# Shaping a minibinder for a bacterial DUF4258 protein

The binder covers a mixed surface on a bacterial DUF4258 domain-containing protein: a charged helix end, a hydrophobic loop, and a strand running into a polar loop. All structures and shifts in binding described here come from computation, not measurement.

Target sequence: MNPIRWSDHALGNLGEREIDRSEVDLTLQSPEAVVPGGPAREVYMRRYLDRMLEQEMLLRVVVEHAESETVVVTAYKTSQISRYLKGMRP

Starting binder, 68 residues: HGEAARKLAAYGKKLLKMPNVDKARRLLKEEFRRLAGQVKSPADYEALAKMFRKVFIQLNDKLARQFQ

The predicted pose of the binder on its target:
């Protein structure tokens, strides 16, 4: 993976959406799935127990591949895990 | 029990219609704190907290759908 850069939008998302930077870092290092997210984009995914919501949630991290770097574009969580991880073993 | 939870549920339905989901999430947190300050028993607080989690999850799922 090329060096990671964070957009200002993605940094704002972390605070606004209750996402720890460490959760994103782990998702990029050890994803449970990676799927296309549009031109030059991929979505890295990993499950986490959300302690506030008392619910297993799927963290989705959108990256865009540039010539010499990988940019974190945005991140968000969803409870609809089977919608995005269908075809993967639990 | 449950008046605060019913108020949050009703407000949550309005927030679920908002196009700006990040703003809706902030407004739900603010309303939860306001109602939490009014509850008088642990049972009422727990009902309110369960409703908050339910609606907040619905907002998170709505946000995720806007990216797909």
């Amino acid at each position: 993976m090329n060096p990671i850069r964070w957009s200002d939008h993605a940094l704002g998302n972390l605070g606004e959406r209750e996402i720890d930077r460490s959760e994103v870092d782990l998702t990029l290092q050890s994803p449970e799935a990676v799927v296309p997210g549009g031109p030059a984009r991929e979505v890295y995914m990993r499950r986490y127990l959300d302690r506030m919501l008392e619910q297993e949630m799927l963290l989705r991290v959108v990256v865009e591949h540039a010539e010499s770097e990988t940019v974190v574009v945005t991140a968000y969580k969803t409870s609809q895990i089977s919608r995005y991880l269908k075809g993967m073993r639990p | 029990h449950g008046e605060a939870a019913r108020k949050l549920a009703a407000y949550g339905k309005k927030l679920l219609k908002m196009p700006n989901v990040d703003k809706a999430r902030r407004l739900l947190k603010e309303e939860f704190r306001r109602l939490a300050g009014q509850v008088k028993s642990p049972a009422d607080y727990e009902a309110l907290a369960k409703m908050f989690r339910k609606v907040f999850i619905q907002l998170n799922d709505k946000l995720a759908r806007q990216f797909q």

The binder meets the target through its second and third helices. Each design makes a change to the baseline, the best binder so far, and is compared with it.

## D61E

Q: Binder D61, in helix 3, hydrogen-bonds to target T78 and S79, including the S79 backbone, and lies against Q80. What does a longer acid do?

A: Predicted affinity falls sharply. Glutamate bonds to target T78, Q80 and Y84 but leaves S79, and the binder shifts. The extra carbon probably spoils the fit to this loop.

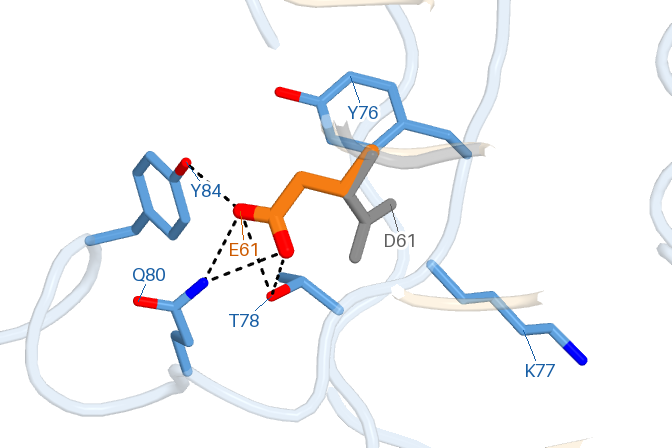
D61E near target Y76, T78, Q80 and Y84, with the old side chain gray (overlaid on the new pose), the new one orange and target residues blue. Here and below, any dashes link polar atoms that lie close in one sampled model; the text follows the consensus of the predictions, so the two can differ.

## F67M

Q: Binder F67, late in helix 3, rests against target R17 and Y76. How does methionine compare?

A: It ranks higher, and F67M joins the baseline. Methionine keeps only the target Y76 contact, while binder N60 gains one with target K77. An aliphatic chain may settle here more easily than a rigid ring.

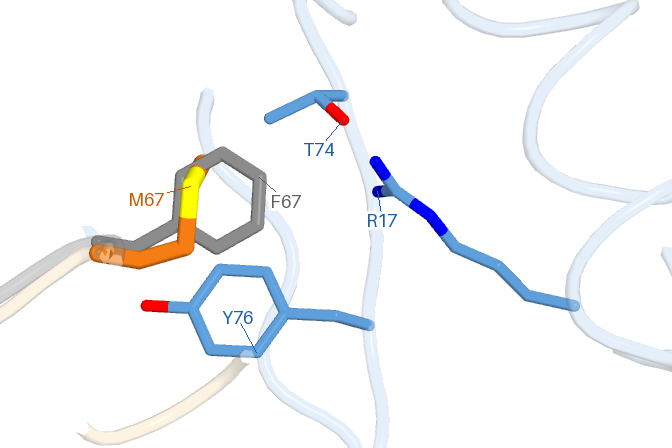
F67M beside target R17, T74 and Y76.

## R53H

Q: In helix 3, binder R53 lies along target L53 and E54, forming a salt bridge with the latter. What happens with histidine?

A: The predicted effect is negative. Histidine touches target L53 but no longer E54, so lost packing there may be the cost.

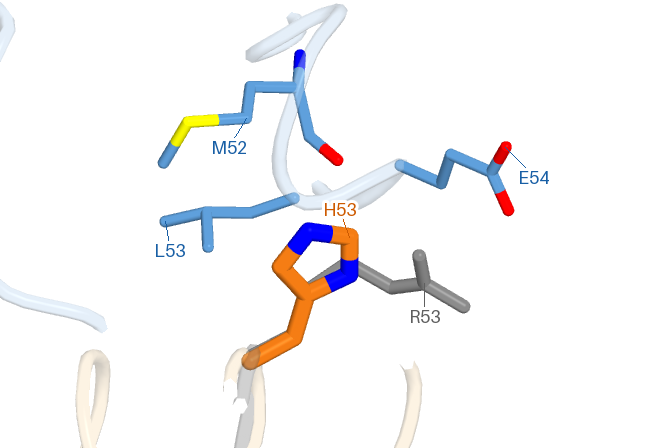
R53H with target M52, L53 and E54.

## M67L

Q: Binder M67 leans on target Y76. Does switching to branched leucine matter?

A: The rank is about the same, so methionine stays. Leucine also meets target Y76, suggesting that either medium-sized aliphatic chain serves.

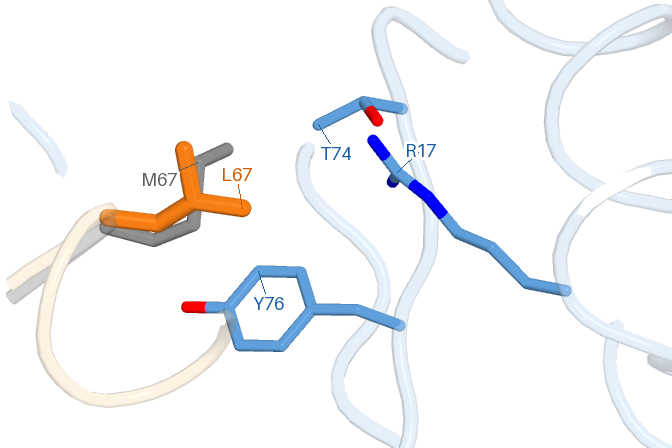
M67L near target R17, T74 and Y76.

## I57M

Q: Binder I57, in helix 3, sits against target L53 and Q55. How does unbranched methionine fare?

A: The calculation strongly disfavors it. The side chain keeps target Q55 but trades L53 for S79. Giving up a hydrophobic partner for a polar one is a plausible cause.

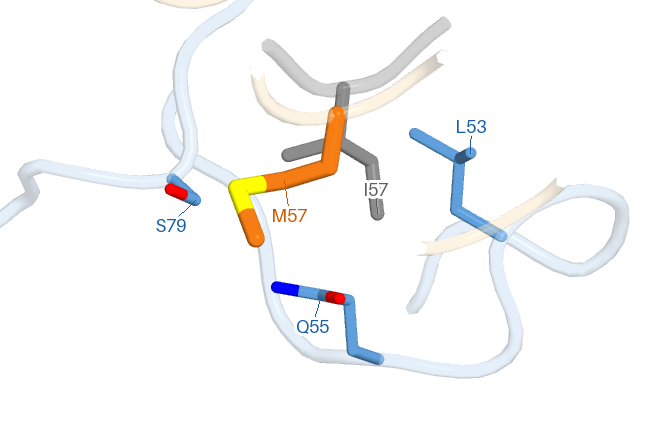
I57M among target L53, Q55 and S79.

## L63W

Q: Binder L63, in helix 3, contacts target R17. What follows from installing tryptophan?

A: The design is far less likely to bind, by the model. The ring adds target Y76, but binder R26 loses its salt bridge to target E16, and binder R65 and Q68 lose target Q80 and Y84, respectively. Its bulk seems to disturb the wider interface.

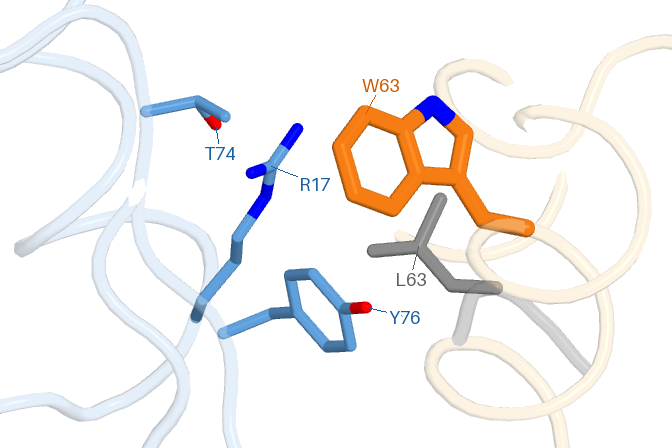
L63W beside target R17, T74 and Y76.

## R26Y

Q: From helix 2, binder R26 forms a salt bridge with target E16. What if it becomes tyrosine?

A: Predicted affinity holds about level, and the baseline stands. Tyrosine finds no lasting partner on the target, so this salt bridge appears dispensable.

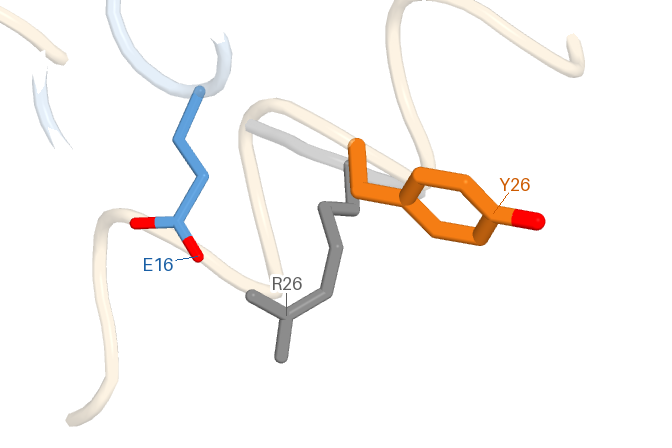
R26Y with target E16.

## N60F

Q: Binder N60, in helix 3, touches target K77. What does phenylalanine do here?

A: The predicted effect is neutral, and asparagine remains. The ring reaches target R17, E18 and L53 as well as K77. The cost of covering charged groups may offset the added packing.

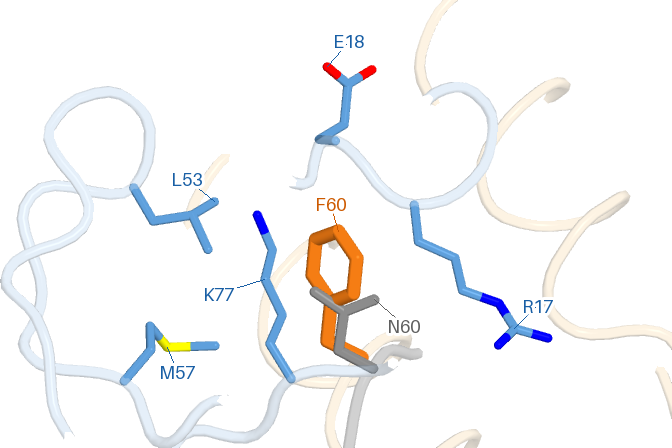
N60F among target R17, E18, L53 and K77.

## Q68V

Q: Binder Q68, at the chain's end, rests on target Y84. How does valine rank?

A: Roughly level with the baseline, which is kept. Valine only grazes target R60 and Y76, suggesting that this terminal side chain contributes little.

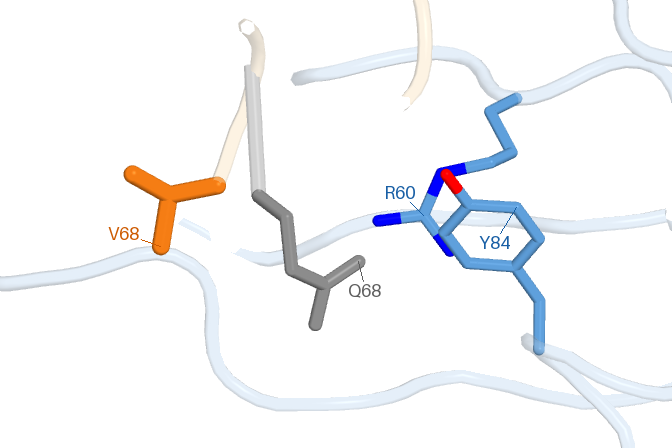
Q68V near target R60 and Y84.

## K29R

Q: Binder K29, in helix 2, pairs with the charge of target E18 and hydrogen-bonds to the E16 backbone. Does arginine behave differently?

A: The calculation has no clear preference, so lysine stays. Arginine drops the backbone bond but retains the salt bridge, which may be enough.

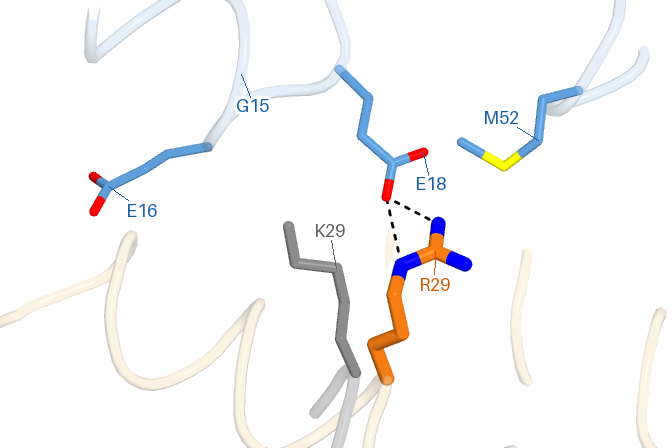
K29R beside target G15, E16 and E18.

## R65K

Q: Binder R65, in helix 3, hydrogen-bonds to target Q80 and lies against R83. What comes of using lysine?

A: Predicted binding is essentially unchanged, and arginine is retained. Lysine gives up those contacts and sits near the like charge of target R83, so they probably matter little.

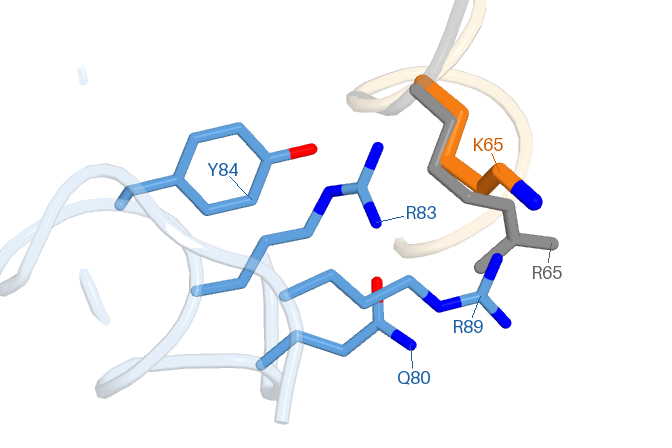
R65K with target Q80, R83 and Y84.

## D61Q

Q: Binder D61 hydrogen-bonds to target T78 and S79. How does a longer, neutral amide compare?

A: It ranks far lower. Glutamine bonds to target S79 and touches Q80, but misses T78 and the S79 backbone. A short carboxylate seems better placed to accept these bonds.

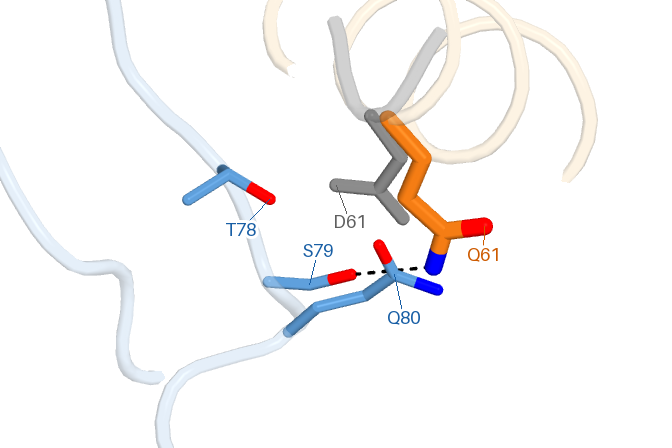
D61Q at target T78, S79 and Q80.

## A64Y

Q: Binder A64, in helix 3, touches target Y76, T78 and Y84, and its backbone hydrogen-bonds to Y84. What does tyrosine do among these rings?

A: Predicted affinity falls. Tyrosine keeps target Y76 and T78 and adds R60 and Q80, but loses Y84. Alanine's small size probably lets the helix sit close.

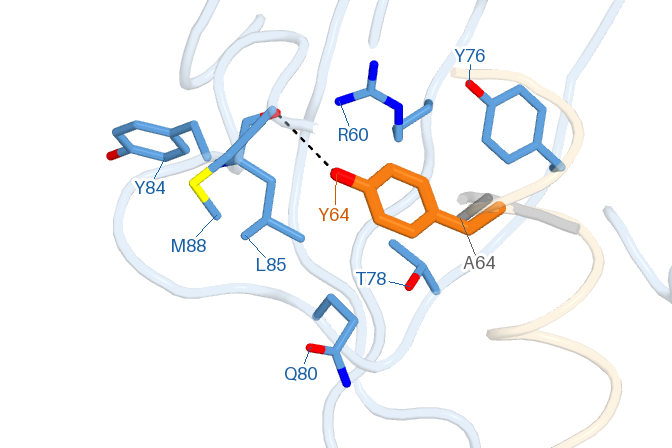
A64Y among target R60, Y76, T78, Q80 and Y84.

## D61G

Q: What happens when glycine removes the side chain that links binder D61 to target T78 and S79?

A: The predicted effect is strongly negative. Glycine merely brushes target T78 and Q80. The missing hydrogen bonds are the likely cause, and glycine may also loosen the helix.

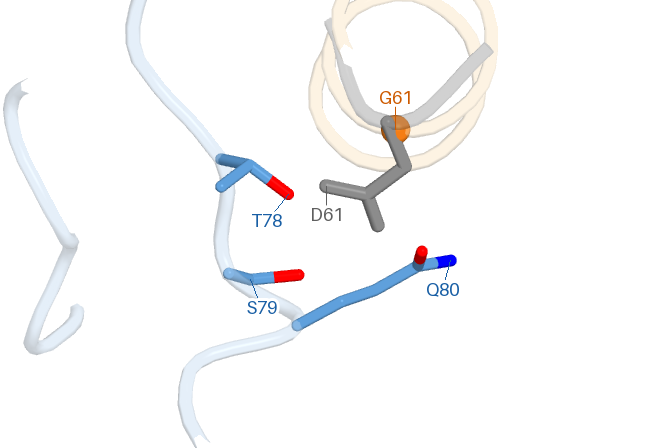
D61G facing target T78, S79 and Q80.

## D61T

Q: Threonine is short and polar. How does it fare in place of binder D61, the partner of target T78 and S79?

A: By the model, binding becomes much less likely. Threonine contacts only target Q80, without aspartate's hydrogen bonds. Polarity alone is apparently insufficient.

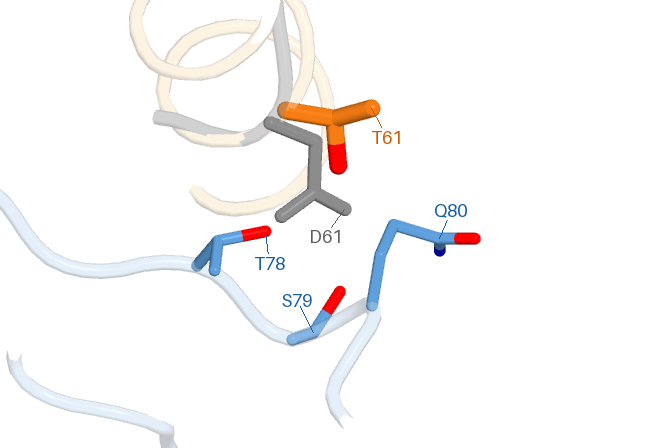
D61T near target T78, S79 and Q80.

## R25L

Q: Binder R25, in helix 2, lies against target R17, another arginine. What does leucine do there?

A: Predicted affinity rises, and R25L joins F67M in the baseline. Leucine still touches target R17, while binder K29 gains a salt bridge to target E16 and a hydrogen bond to the G15 backbone. Removing charge repulsion while preserving packing probably helps.

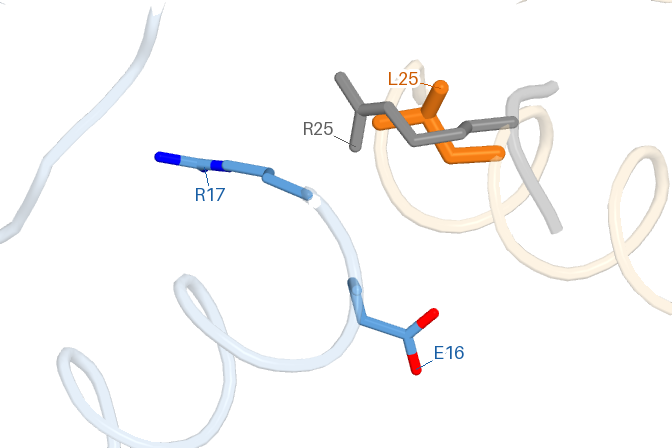
R25L beside target E16 and R17.

## N60W

Q: Binder N60 still rests against target K77. How does tryptophan compare?

A: It is heavily disfavored by the calculation. The ring spreads over target R17, E18, M52, L53 and K77 and bonds to the R17 backbone. However, binder K29 loses its salt bridge to target E16, and binder R53 its packing against target E54. Tryptophan may overfill a space that accommodates phenylalanine.

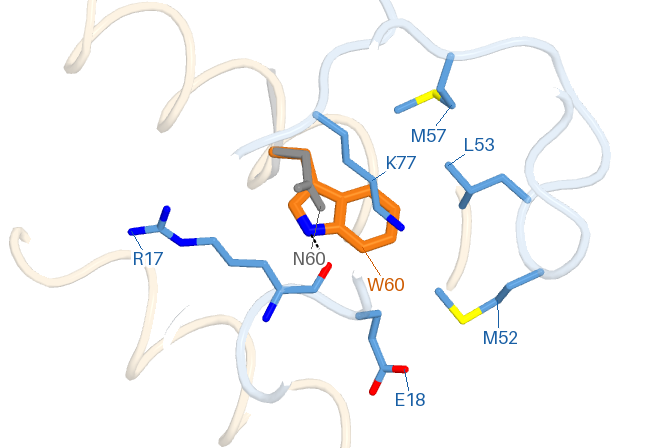
N60W among target R17, E18, M52, L53 and K77.

## R53I

Q: Binder R53 contacts target L53 and forms a salt bridge with E54. What is the effect of isoleucine?

A: The rank hardly moves, and arginine stays. Isoleucine forms no salt bridge but, unlike histidine, touches both target L53 and E54. Packing therefore seems more important here than charge.

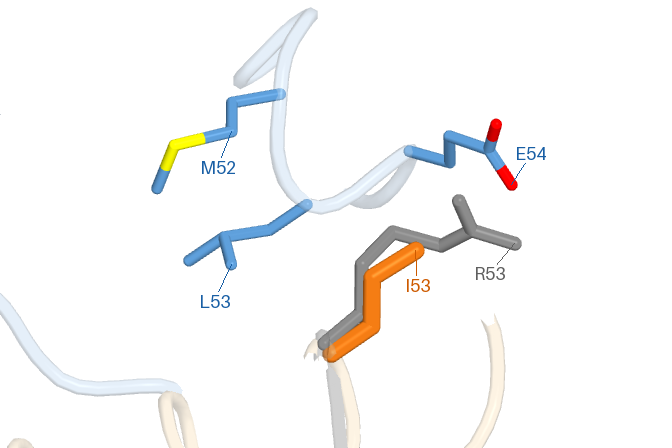
R53I with target M52, L53 and E54.

## R25L/F67M

The best design overall carries R25L/F67M. It ranks far higher than the start, and its interface is predicted with confidence.

Final binder: HGEAARKLAAYGKKLLKMPNVDKALRLLKEEFRRLAGQVKSPADYEALAKMFRKVFIQLNDKLARQMQ

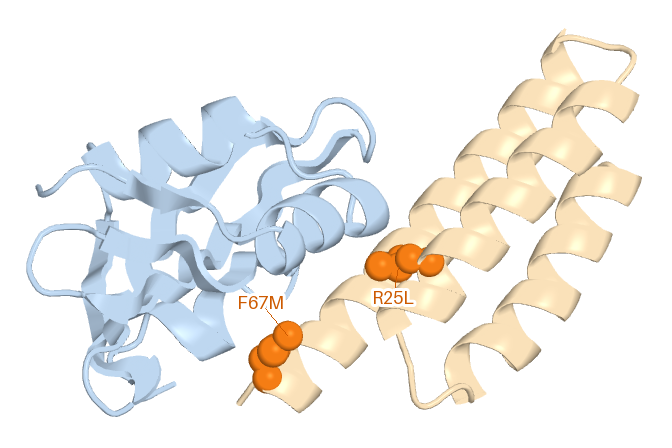
The final complex, with the target pale blue, the binder pale orange and the R25L/F67M side chains as orange spheres.

## What this target wants

The predictions most clearly favor aspartate at binder position 61, bonded to target T78 and S79; every replacement tried ranks far lower. Along the same helix they favor isoleucine at 57, alanine at 64, leucine over tryptophan at 63, and methionine or leucine at 67. Binder position 53 appears to need a chain that reaches both target L53 and E54. Binder F56 also covers target M52 and L53, though its importance is untested.

On helix 2, the calculation prefers leucine to arginine at 25, beside target R17, and accepts lysine or arginine at 29, opposite target E18. Binder positions 26, 65 and 68 tolerate the changes tried. The predictions argue against tryptophan at 60 or 63 and tyrosine at 64, where large rings gain contacts locally while others are lost.